Researcher: A glycine, the residue with no side chain, sits within a helix at this site. The target is a REM-1 domain-containing protein from Spizellomyces, possibly just one domain of it, and the binder is a nanobody.

Target: MSSQEELADALIQQRGREAELDLEVRGLRRTIEVLKNKNASLPNPPEGHTQKIQVLEAAVKDLQRELRRQESEHDEIIERTLSTLRRGSSGSVGGKDLGGGEGGDRK

Starting binder: EVQLVESGGGLVQTGGSLRLSCTASGSIIDFNTMGWYRQVPGTQYELVAGIRSGGSTSYEDSVKGRFTISRDNAKNTLYLQMNSLKPEDTGMYYCAGYSLRSRSLSWGQGTQVTVSS

Computed backbone of the complex, before any changes:
């Protein structure tokens, strides 16, 4: 597999991981919202609802941390791709883990 | 809903090991994420270790390098291998799984882990 094909595959895989994590975060947040609304509308909410909310909020925090890590890895892949294009060469690419995300897709 | 049952807790000395198991009444493939949570009385639940459907894992900083989460889809079981246990690892450990399809959380009754000095 050529270096260009490897970078393209890595970018595709990275976008897939980010999309999956984003869907999970959104789903968890909707479930938290439903449970919080039920708790607010009940004079004596079931004991387990508060615990479920705490567990779900911990899960959201963990997934958001992982999403930020994946976005940083995504930026590193983009940086390597841009460096390769500026040089116009087929050399191997090293990279750094950079914070933040930048959308982009190249064939 | 899928029911989860934890086992493997107990009393162990500092430096010891325990392996927690979480057996599901149905397929765990439907969970997008599963994890082990712990609570010391009077504190909030904290995520100890998580595993996602794609196999990626995460750990609380204080257990990194000592605990290993894994799952066996064929046995519908989630595991937590706990090595080099410390008194601060003492608490009630819960297994939980979240399904995006059903938008529901399944969780168990917990298993007590007590680490003596």
């Amino acid at each position: 597999m050529s270096s260009q094909e490897e970078l393209a595959d890595a970018l595709i895989q990275q976008r897939g991981r980010e999309a999956e994590l984003d869907l999970e975060v959104r789903g968890l947040r909707r479930t938290i919202e439903v449970l919080k609304n039920k708790n607010a509308s009940l004079p004596n909410p079931p004991e387990g609802h508060t615990q479920k909310i705490q567990v779900l909020e911990a899960a959201v925090k963990d997934l958001q941390r992982e999403l930020r890590r994946q976005e940083s890895e995504h930026d590193e892949i983009i940086e390597r791709t841009l460096s390769t294009l500026r040089r116009g060469s087929s050399g191997s690419v090293g990279g750094k883990d950079l914070g933040g995300g930048e959308g982009g897709d190249r064939k | 809903e899928v029911q989860l049952v934890e086992s493997g807790g107990g009393l162990v000395q500092t430096g010891g090991s325990l392996r927690l198991s979480c057996t599901a009444s149905g397929s765990i493939i439907d969970f997008n994420t599963m994890g082990w949570y712990r609570q010391v009385p009077g504190t909030q639940y904290e995520l100890v270790a998580g595993i996602r459907s794609g196999g990626s894992t995460s750990y609380e900083d204080s257990v990194k390098g000592r605990f290993t989460i894994s799952r066996d889809n064929a046995k519908n079981t989630l595991y937590l291998q706990m090595n080099s246990l410390k008194p601060e690892d003492t608490g009630m450990y819960y297994c939980a799984g979240y399904s995006l399809r059903s938008r529901s959380l399944s969780w168990g009754q917990g298993t007590q882990v007590t680490v003596s000095s």

With each chain numbered sequentially, without an antibody scheme, how do they meet?

Modeller: Every structure here, and every gain, loss or tie, is computed rather than measured. The glycine is the target's Gly27, on a helical stretch running from Glu20 to Thr31. A second stretch, Gln51 to Glu66, completes the site. The binder's CDR3 loop touches both, its framework lies along the second, and CDR1 and CDR2 meet acidic residues.

Researcher: In the first trial, what is the predicted outcome of leucine in place of the binder's Arg103?

Modeller: An improvement. This CDR3 arginine sits near the target's Arg30, so removing it probably relieves repulsion. Leucine keeps the backbone hydrogen bond to the target's Thr31 and packs against Gly27. This variant becomes the current lead.

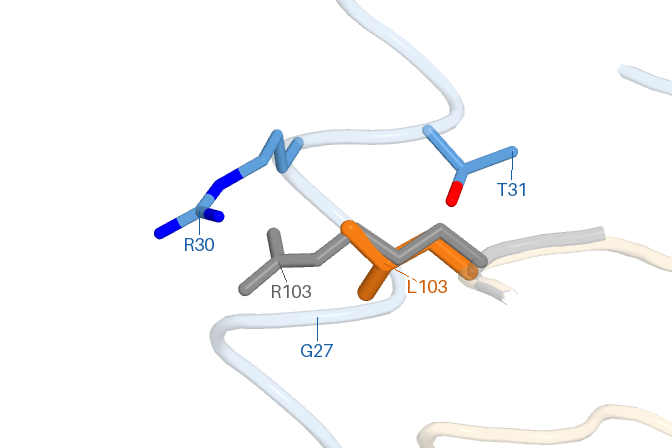
Leucine in place of Arg103 near the target's Gly27, Arg30 and Thr31, with the old side chain gray, the new one orange and target residues blue. Dashes in these pictures mark polar contacts in a single prediction; the discussion ignores those that don't recur across predictions.

Researcher: Is arginine in place of the binder's Leu100, also in CDR3, harmful or helpful?

Modeller: Harmful, the prediction suggests. Both residues pack against the target's Leu23 and Glu24, and arginine adds salt bridges to Glu20 and Glu24, so the contacts alone don't explain the loss. Perhaps those bridges don't repay the cost of drawing charges out of water. Leu100 stays.

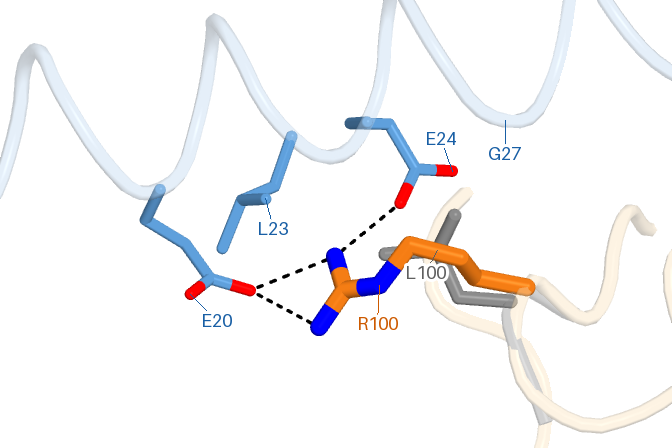
Arginine in place of Leu100, with the target's Glu20, Leu23, Glu24 and Gly27.

Researcher: Is predicted binding lower or higher with lysine in place of the binder's Thr33?

Modeller: Much lower. This CDR1 threonine rests against the target's Glu24, but with lysine the binder has no reliable placement. A flexible, charged side chain may be poorly accommodated here, even near an acid.

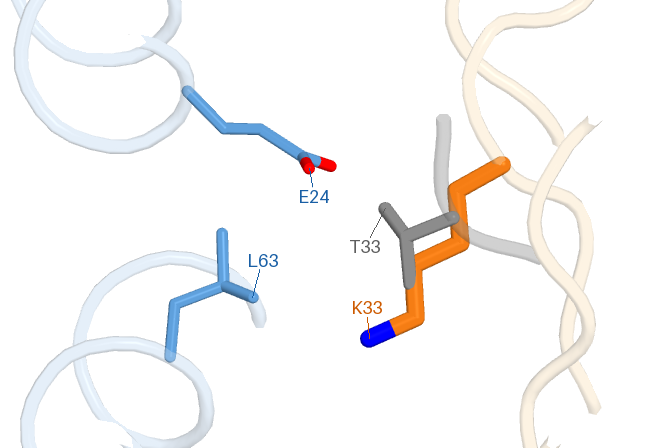
Lysine in place of Thr33, with the target's Glu24 and Leu63.

Researcher: Is the variant with alanine in place of the binder's Leu105 predicted to bind worse than the current lead?

Modeller: Yes, far worse. This CDR3 leucine nestles against the target's Lys52, Val55 and Leu56. Alanine yields no trustworthy complex, plausibly because one methyl group cannot cover that hydrophobic patch.

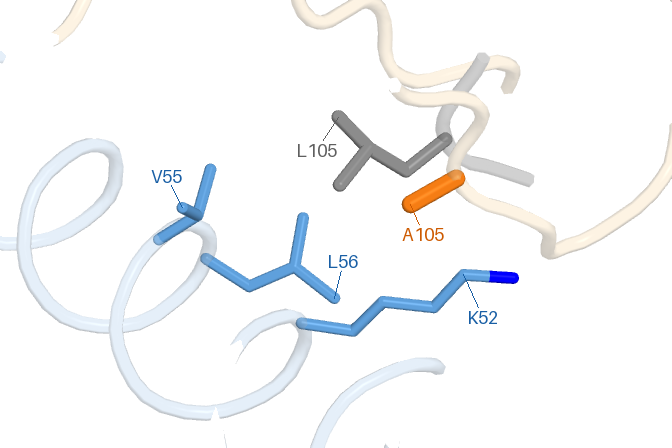
Alanine in place of Leu105, with the target's Lys52, Val55 and Leu56.

Researcher: What is the computed outcome of glycine in place of the binder's Tyr98, together with tryptophan in place of Leu105?

Modeller: A large reduction, with no dependable pose. Tyr98, in CDR3, packs against the target's Gly27, Leu28, Thr31 and Leu56, and hydrogen bonds to Thr31 and the backbones of Gly27 and Leu28. Glycine removes that side chain, while tryptophan may crowd the neighbouring patch. Either could be responsible.

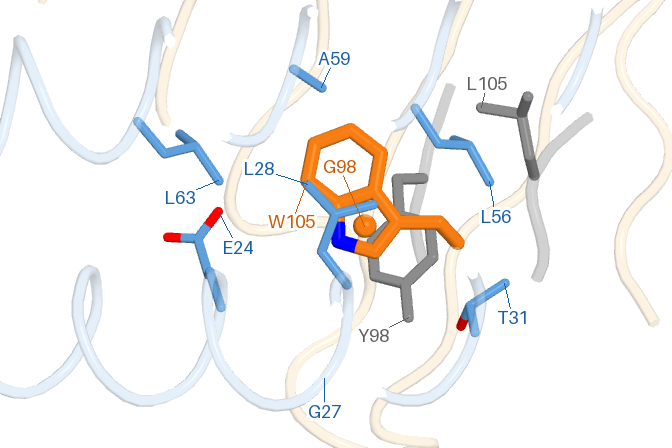
Glycine in place of Tyr98 and tryptophan in place of Leu105, with target residues including Gly27, Leu28, Thr31 and Leu56.

Researcher: Does lysine in place of the binder's Arg52 look harmful or helpful?

Modeller: Very harmful, by prediction. This CDR2 arginine forms salt bridges with the target's Asp62 and Glu66 and lies against Leu63. Lysine keeps the charge, yet the docking becomes uncertain. The flat shape of arginine's tip, with its several hydrogen bond donors, may matter more than charge alone.

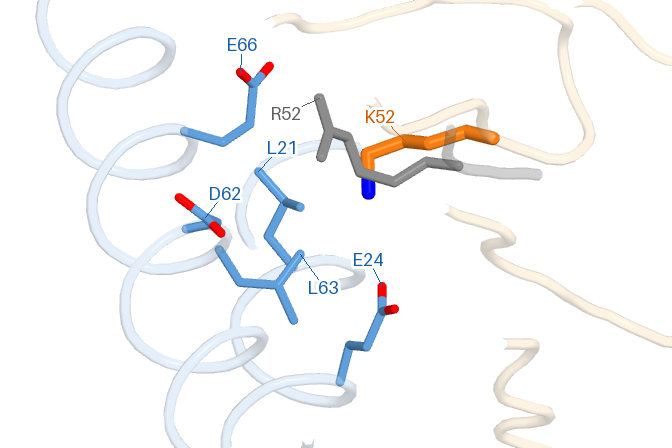
Lysine in place of Arg52, with target residues including Asp62, Leu63 and Glu66.

Researcher: Is modelled binding lower or higher with threonine in place of the binder's Asn32 and lysine in place of Ser58?

Modeller: Far lower. Asn32, in CDR1, touches the target's Glu24, while Ser58, in CDR2, hydrogen bonds to Asp62. The variant finds no convincing position. Lysine may be too long to replace that short link, but the threonine could equally be at fault.

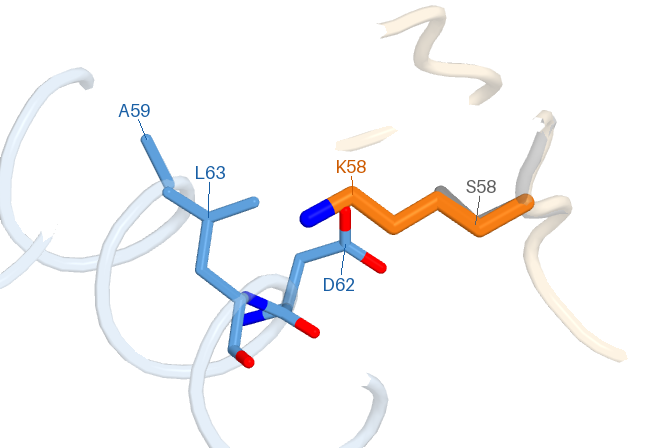
Lysine in place of Ser58, with the variant laid onto the earlier design's pose, near the target's Ala59, Asp62 and Leu63.

Researcher: With arginine in place of the binder's Tyr98 and isoleucine in place of Leu105, is expected binding worse than the current lead's?

Modeller: Yes, much worse, and no clear arrangement emerges. Arginine brings charge to where the ring meets the target's Leu28 and Leu56, while isoleucine changes the shape presented to Val55. This trial cannot separate their effects.

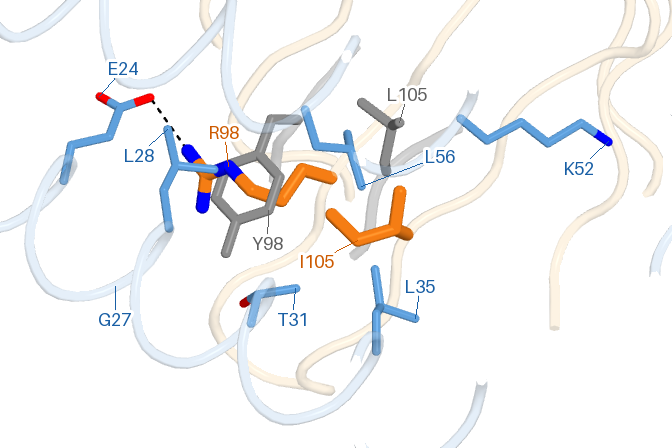
Arginine in place of Tyr98 and isoleucine in place of Leu105, with target residues including Leu28, Thr31, Lys52 and Leu56.

Researcher: What is the predicted outcome of phenylalanine in place of the binder's Leu105?

Modeller: A steep reduction, leaving the pose unresolved. Phenylalanine is hydrophobic too, but broader and more rigid. Since alanine also fares badly, the patch formed by the target's Lys52, Val55 and Leu56 seems to favor leucine's particular size and shape.

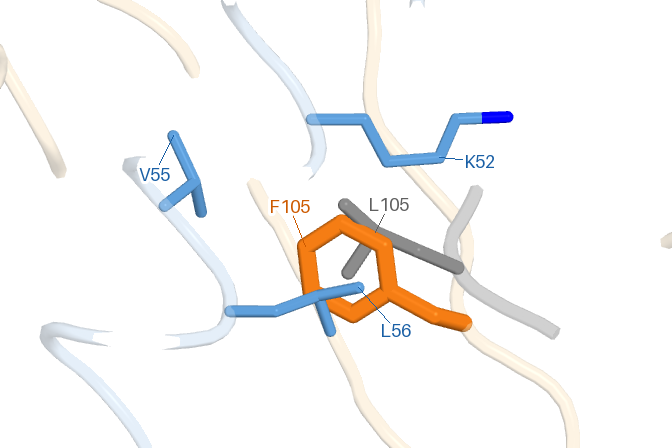
Phenylalanine in place of Leu105, with the target's Lys52, Val55 and Leu56.

Researcher: And is phenylalanine in place of the binder's Leu100 harmful or helpful?

Modeller: Strongly harmful, as computed. Leucine's contacts with the target's Leu23 and Glu24 give way to an uncertain complex. As with arginine, a larger side chain may fit poorly against this helix.

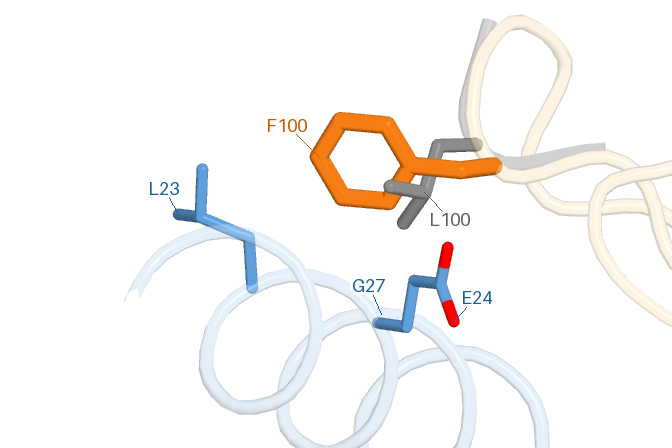
Phenylalanine in place of Leu100, with the target's Leu23, Glu24 and Gly27.

Researcher: Is predicted binding lower or higher with glutamine in place of the binder's Asn32 and asparagine in place of Leu100?

Modeller: Much lower, without a credible docking. Both original residues touch the target's Glu24. Glutamine lengthens one, and asparagine makes the other polar beside the target's Leu23. Lost hydrophobic contact is a possible cause, though neither edit is isolated.

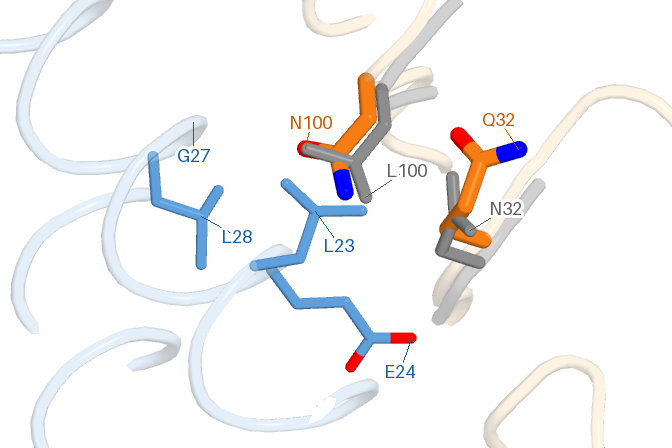
Glutamine in place of Asn32 and asparagine in place of Leu100, with the target's Leu23, Glu24, Gly27 and Leu28.

Researcher: Is the variant with asparagine in place of the binder's Tyr98 modelled as worse than the current lead?

Modeller: Yes, by a wide margin, and its placement is unreliable. Asparagine can form hydrogen bonds, but it is probably too short and polar to replace a ring spanning the target's Gly27, Leu28 and Leu56.

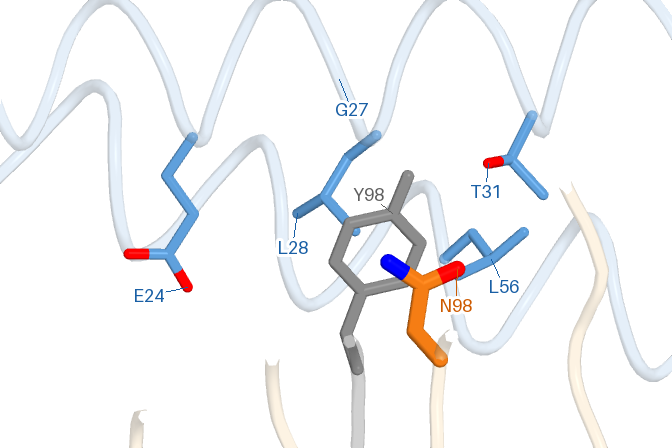
Asparagine in place of Tyr98, with target residues including Gly27, Leu28, Thr31 and Leu56.

Researcher: What is the computed outcome of tryptophan in place of the binder's Tyr98?

Modeller: An improvement. Tryptophan gives up the bonds to the target's backbone, but still hydrogen bonds to Thr31, covers Gly27, Leu28 and Leu56, and now reaches Glu24. The room left by glycine plausibly suits a broad ring. Meanwhile, the binder's Arg52 shifts from the target's Asp62 and Leu63 toward Leu21 and Glu24. Trp98 joins Leu103 in the current lead.

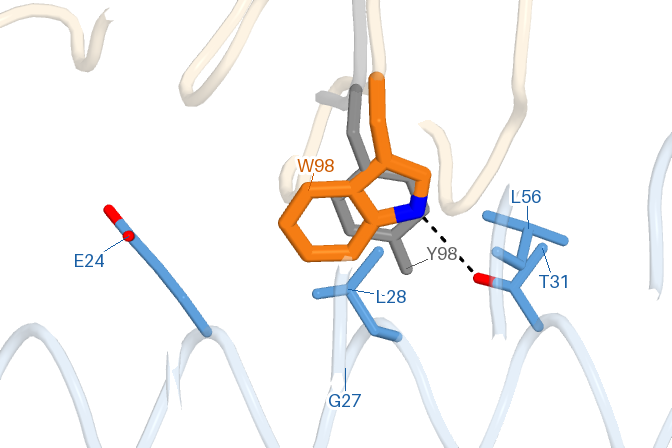
Tryptophan in place of Tyr98, with the target's Glu24, Gly27, Leu28, Thr31 and Leu56.

Researcher: Is histidine in place of the binder's Arg52 harmful or helpful?

Modeller: Neither, going by the prediction. In the current lead, arginine pairs with the target's Glu20 and Glu24 and touches Leu21. Histidine instead hydrogen bonds to Asp62 and packs against Leu63 and Glu66. The binder's Ser53 and Ser56 gain bonds to the target's Glu24 and Glu66 respectively, which may compensate for the lost salt bridges. Arg52 stays.

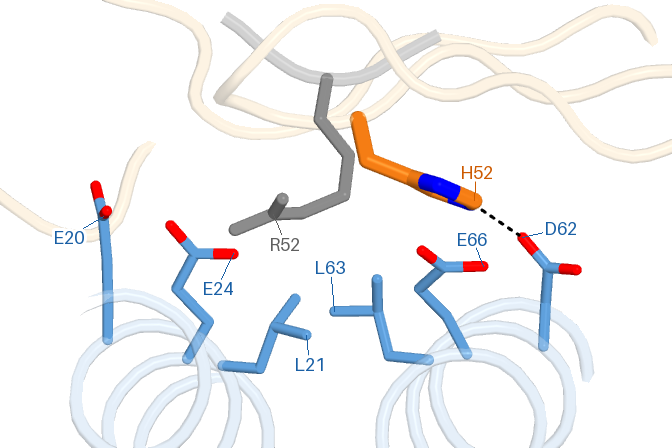
Histidine in place of Arg52, with the target's Glu20, Leu21, Glu24, Asp62, Leu63 and Glu66.

Researcher: Is expected binding lower or higher with glutamine in place of the same Arg52?

Modeller: Far lower. The salt bridges to the target's Glu20 and Glu24 go, and no firm pose remains. Polarity alone seems insufficient. Arginine and histidine both offer flat, nitrogen-rich groups, which may suit these acids better than glutamine or lysine does.

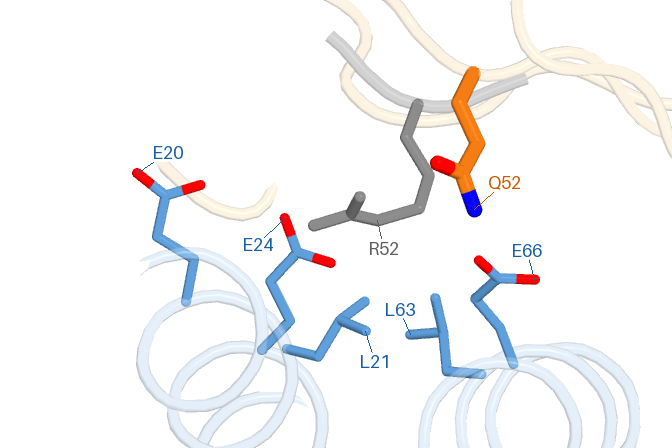
Glutamine in place of Arg52, with target residues including Glu20, Leu21 and Glu24.

Researcher: Is the variant with tyrosine in place of the binder's Ser104 predicted to be worse than the current lead?

Modeller: Yes, far worse, with the complex left in doubt. This serine only grazes the target's Thr31, so its contacts don't explain the drop. A bulky ring might disturb the shape of CDR3.

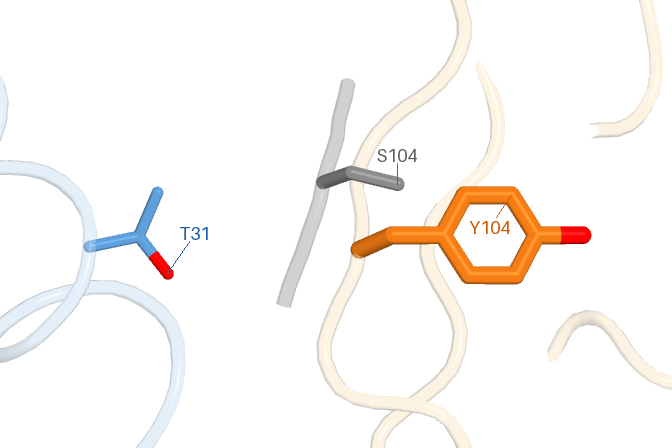
Tyrosine in place of Ser104, with the target's Thr31.

Researcher: What is the modelled outcome of threonine in place of the binder's Leu103, plus isoleucine in place of Leu105?

Modeller: A large reduction, and no settled docking. Threonine offers less surface to the target's Gly27, while isoleucine may sit differently against Lys52, Val55 and Leu56. Both branch close to the backbone, which could strain the loop, but the blame cannot be divided.

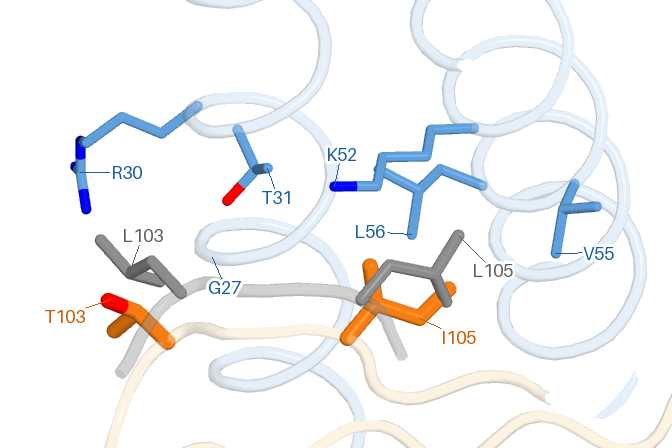
Threonine in place of Leu103 and isoleucine in place of Leu105, with target residues including Gly27, Thr31, Val55 and Leu56.

Researcher: Is phenylalanine in place of the binder's Trp98 harmful or helpful?

Modeller: Very harmful, the computation indicates. Phenylalanine still packs against the target's Gly27, Leu28 and Leu56, but loses the Glu24 contact and the hydrogen bond to Thr31. Tyrosine and tryptophan both make that bond, suggesting that this position wants a ring carrying a polar group.

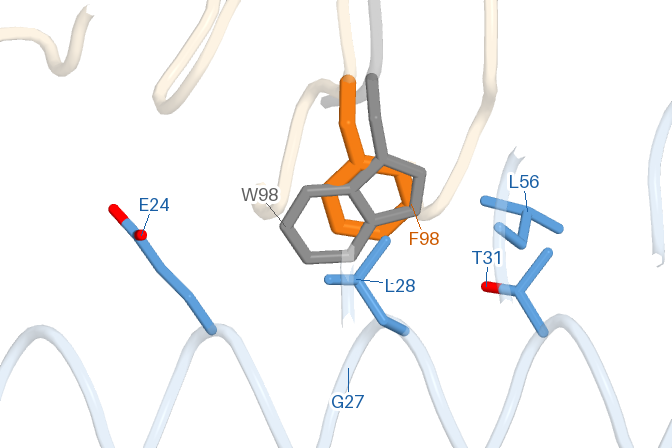
Phenylalanine in place of Trp98, with the target's Glu24, Gly27, Leu28, Thr31 and Leu56.

Researcher: Is predicted binding lower or higher with tyrosine in place of the binder's Thr33 and valine in place of Tyr59?

Modeller: Higher. Thr33 has no consistent target contact in the current lead, whereas tyrosine packs against the target's Ala59, Asp62 and Leu63 and hydrogen bonds to Asp62. In CDR2, Tyr59 only brushes the target's Arg65, and valine makes no lasting contact. The binder's Tyr37 also gains a bond to the backbone of the target's Val55. The new ring is a plausible source of the gain, but neither edit is tested alone. Both are kept.

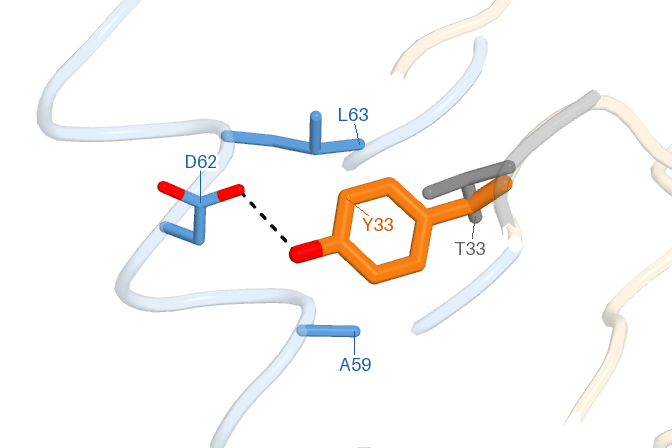
Tyrosine in place of Thr33, with the target's Ala59, Asp62 and Leu63.

Researcher: Which design is best overall?

Modeller: That one, carrying Tyr33, Val59, Trp98 and Leu103. It is predicted to bind far better than the starting design, although confidence in its interface is only moderate.

Final binder: EVQLVESGGGLVQTGGSLRLSCTASGSIIDFNYMGWYRQVPGTQYELVAGIRSGGSTSVEDSVKGRFTISRDNAKNTLYLQMNSLKPEDTGMYYCAGWSLRSLSLSWGQGTQVTVSS

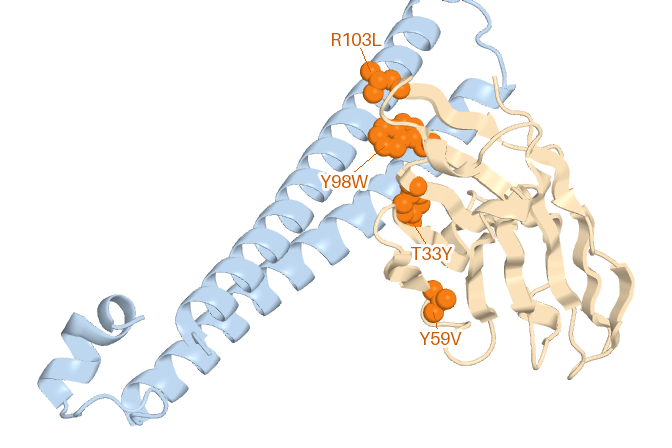
The whole final complex, with the target pale blue, the binder pale orange and side chains that differ from the start as orange spheres.

Researcher: So what does this target want from a binder?

Modeller: The predictions favor a closely fitted, largely hydrophobic CDR3. Binder position 98 wants a broad ring that covers the target's Gly27, Leu28 and Leu56 while hydrogen bonding to Thr31, with tryptophan the best tried. Leucine is favored at 105 against the target's Val55 and Leu56, at 100 against Leu23, and at 103 beside Arg30. The framework's Tyr37, Tyr45, Leu47 and Trp107 also contact the target, but are untested.

Toward the target's acidic Asp62 and Glu66, the predictions favor arginine or histidine at binder position 52, and tyrosine at 33, at least alongside Val59. They disfavor positive charge near the target's Arg30, lysine at binder positions 33 or 52, extra bulk at 100 or 104, and shrinking or enlarging Leu105. A nearby acid is not, by itself, a reason to add a positive charge.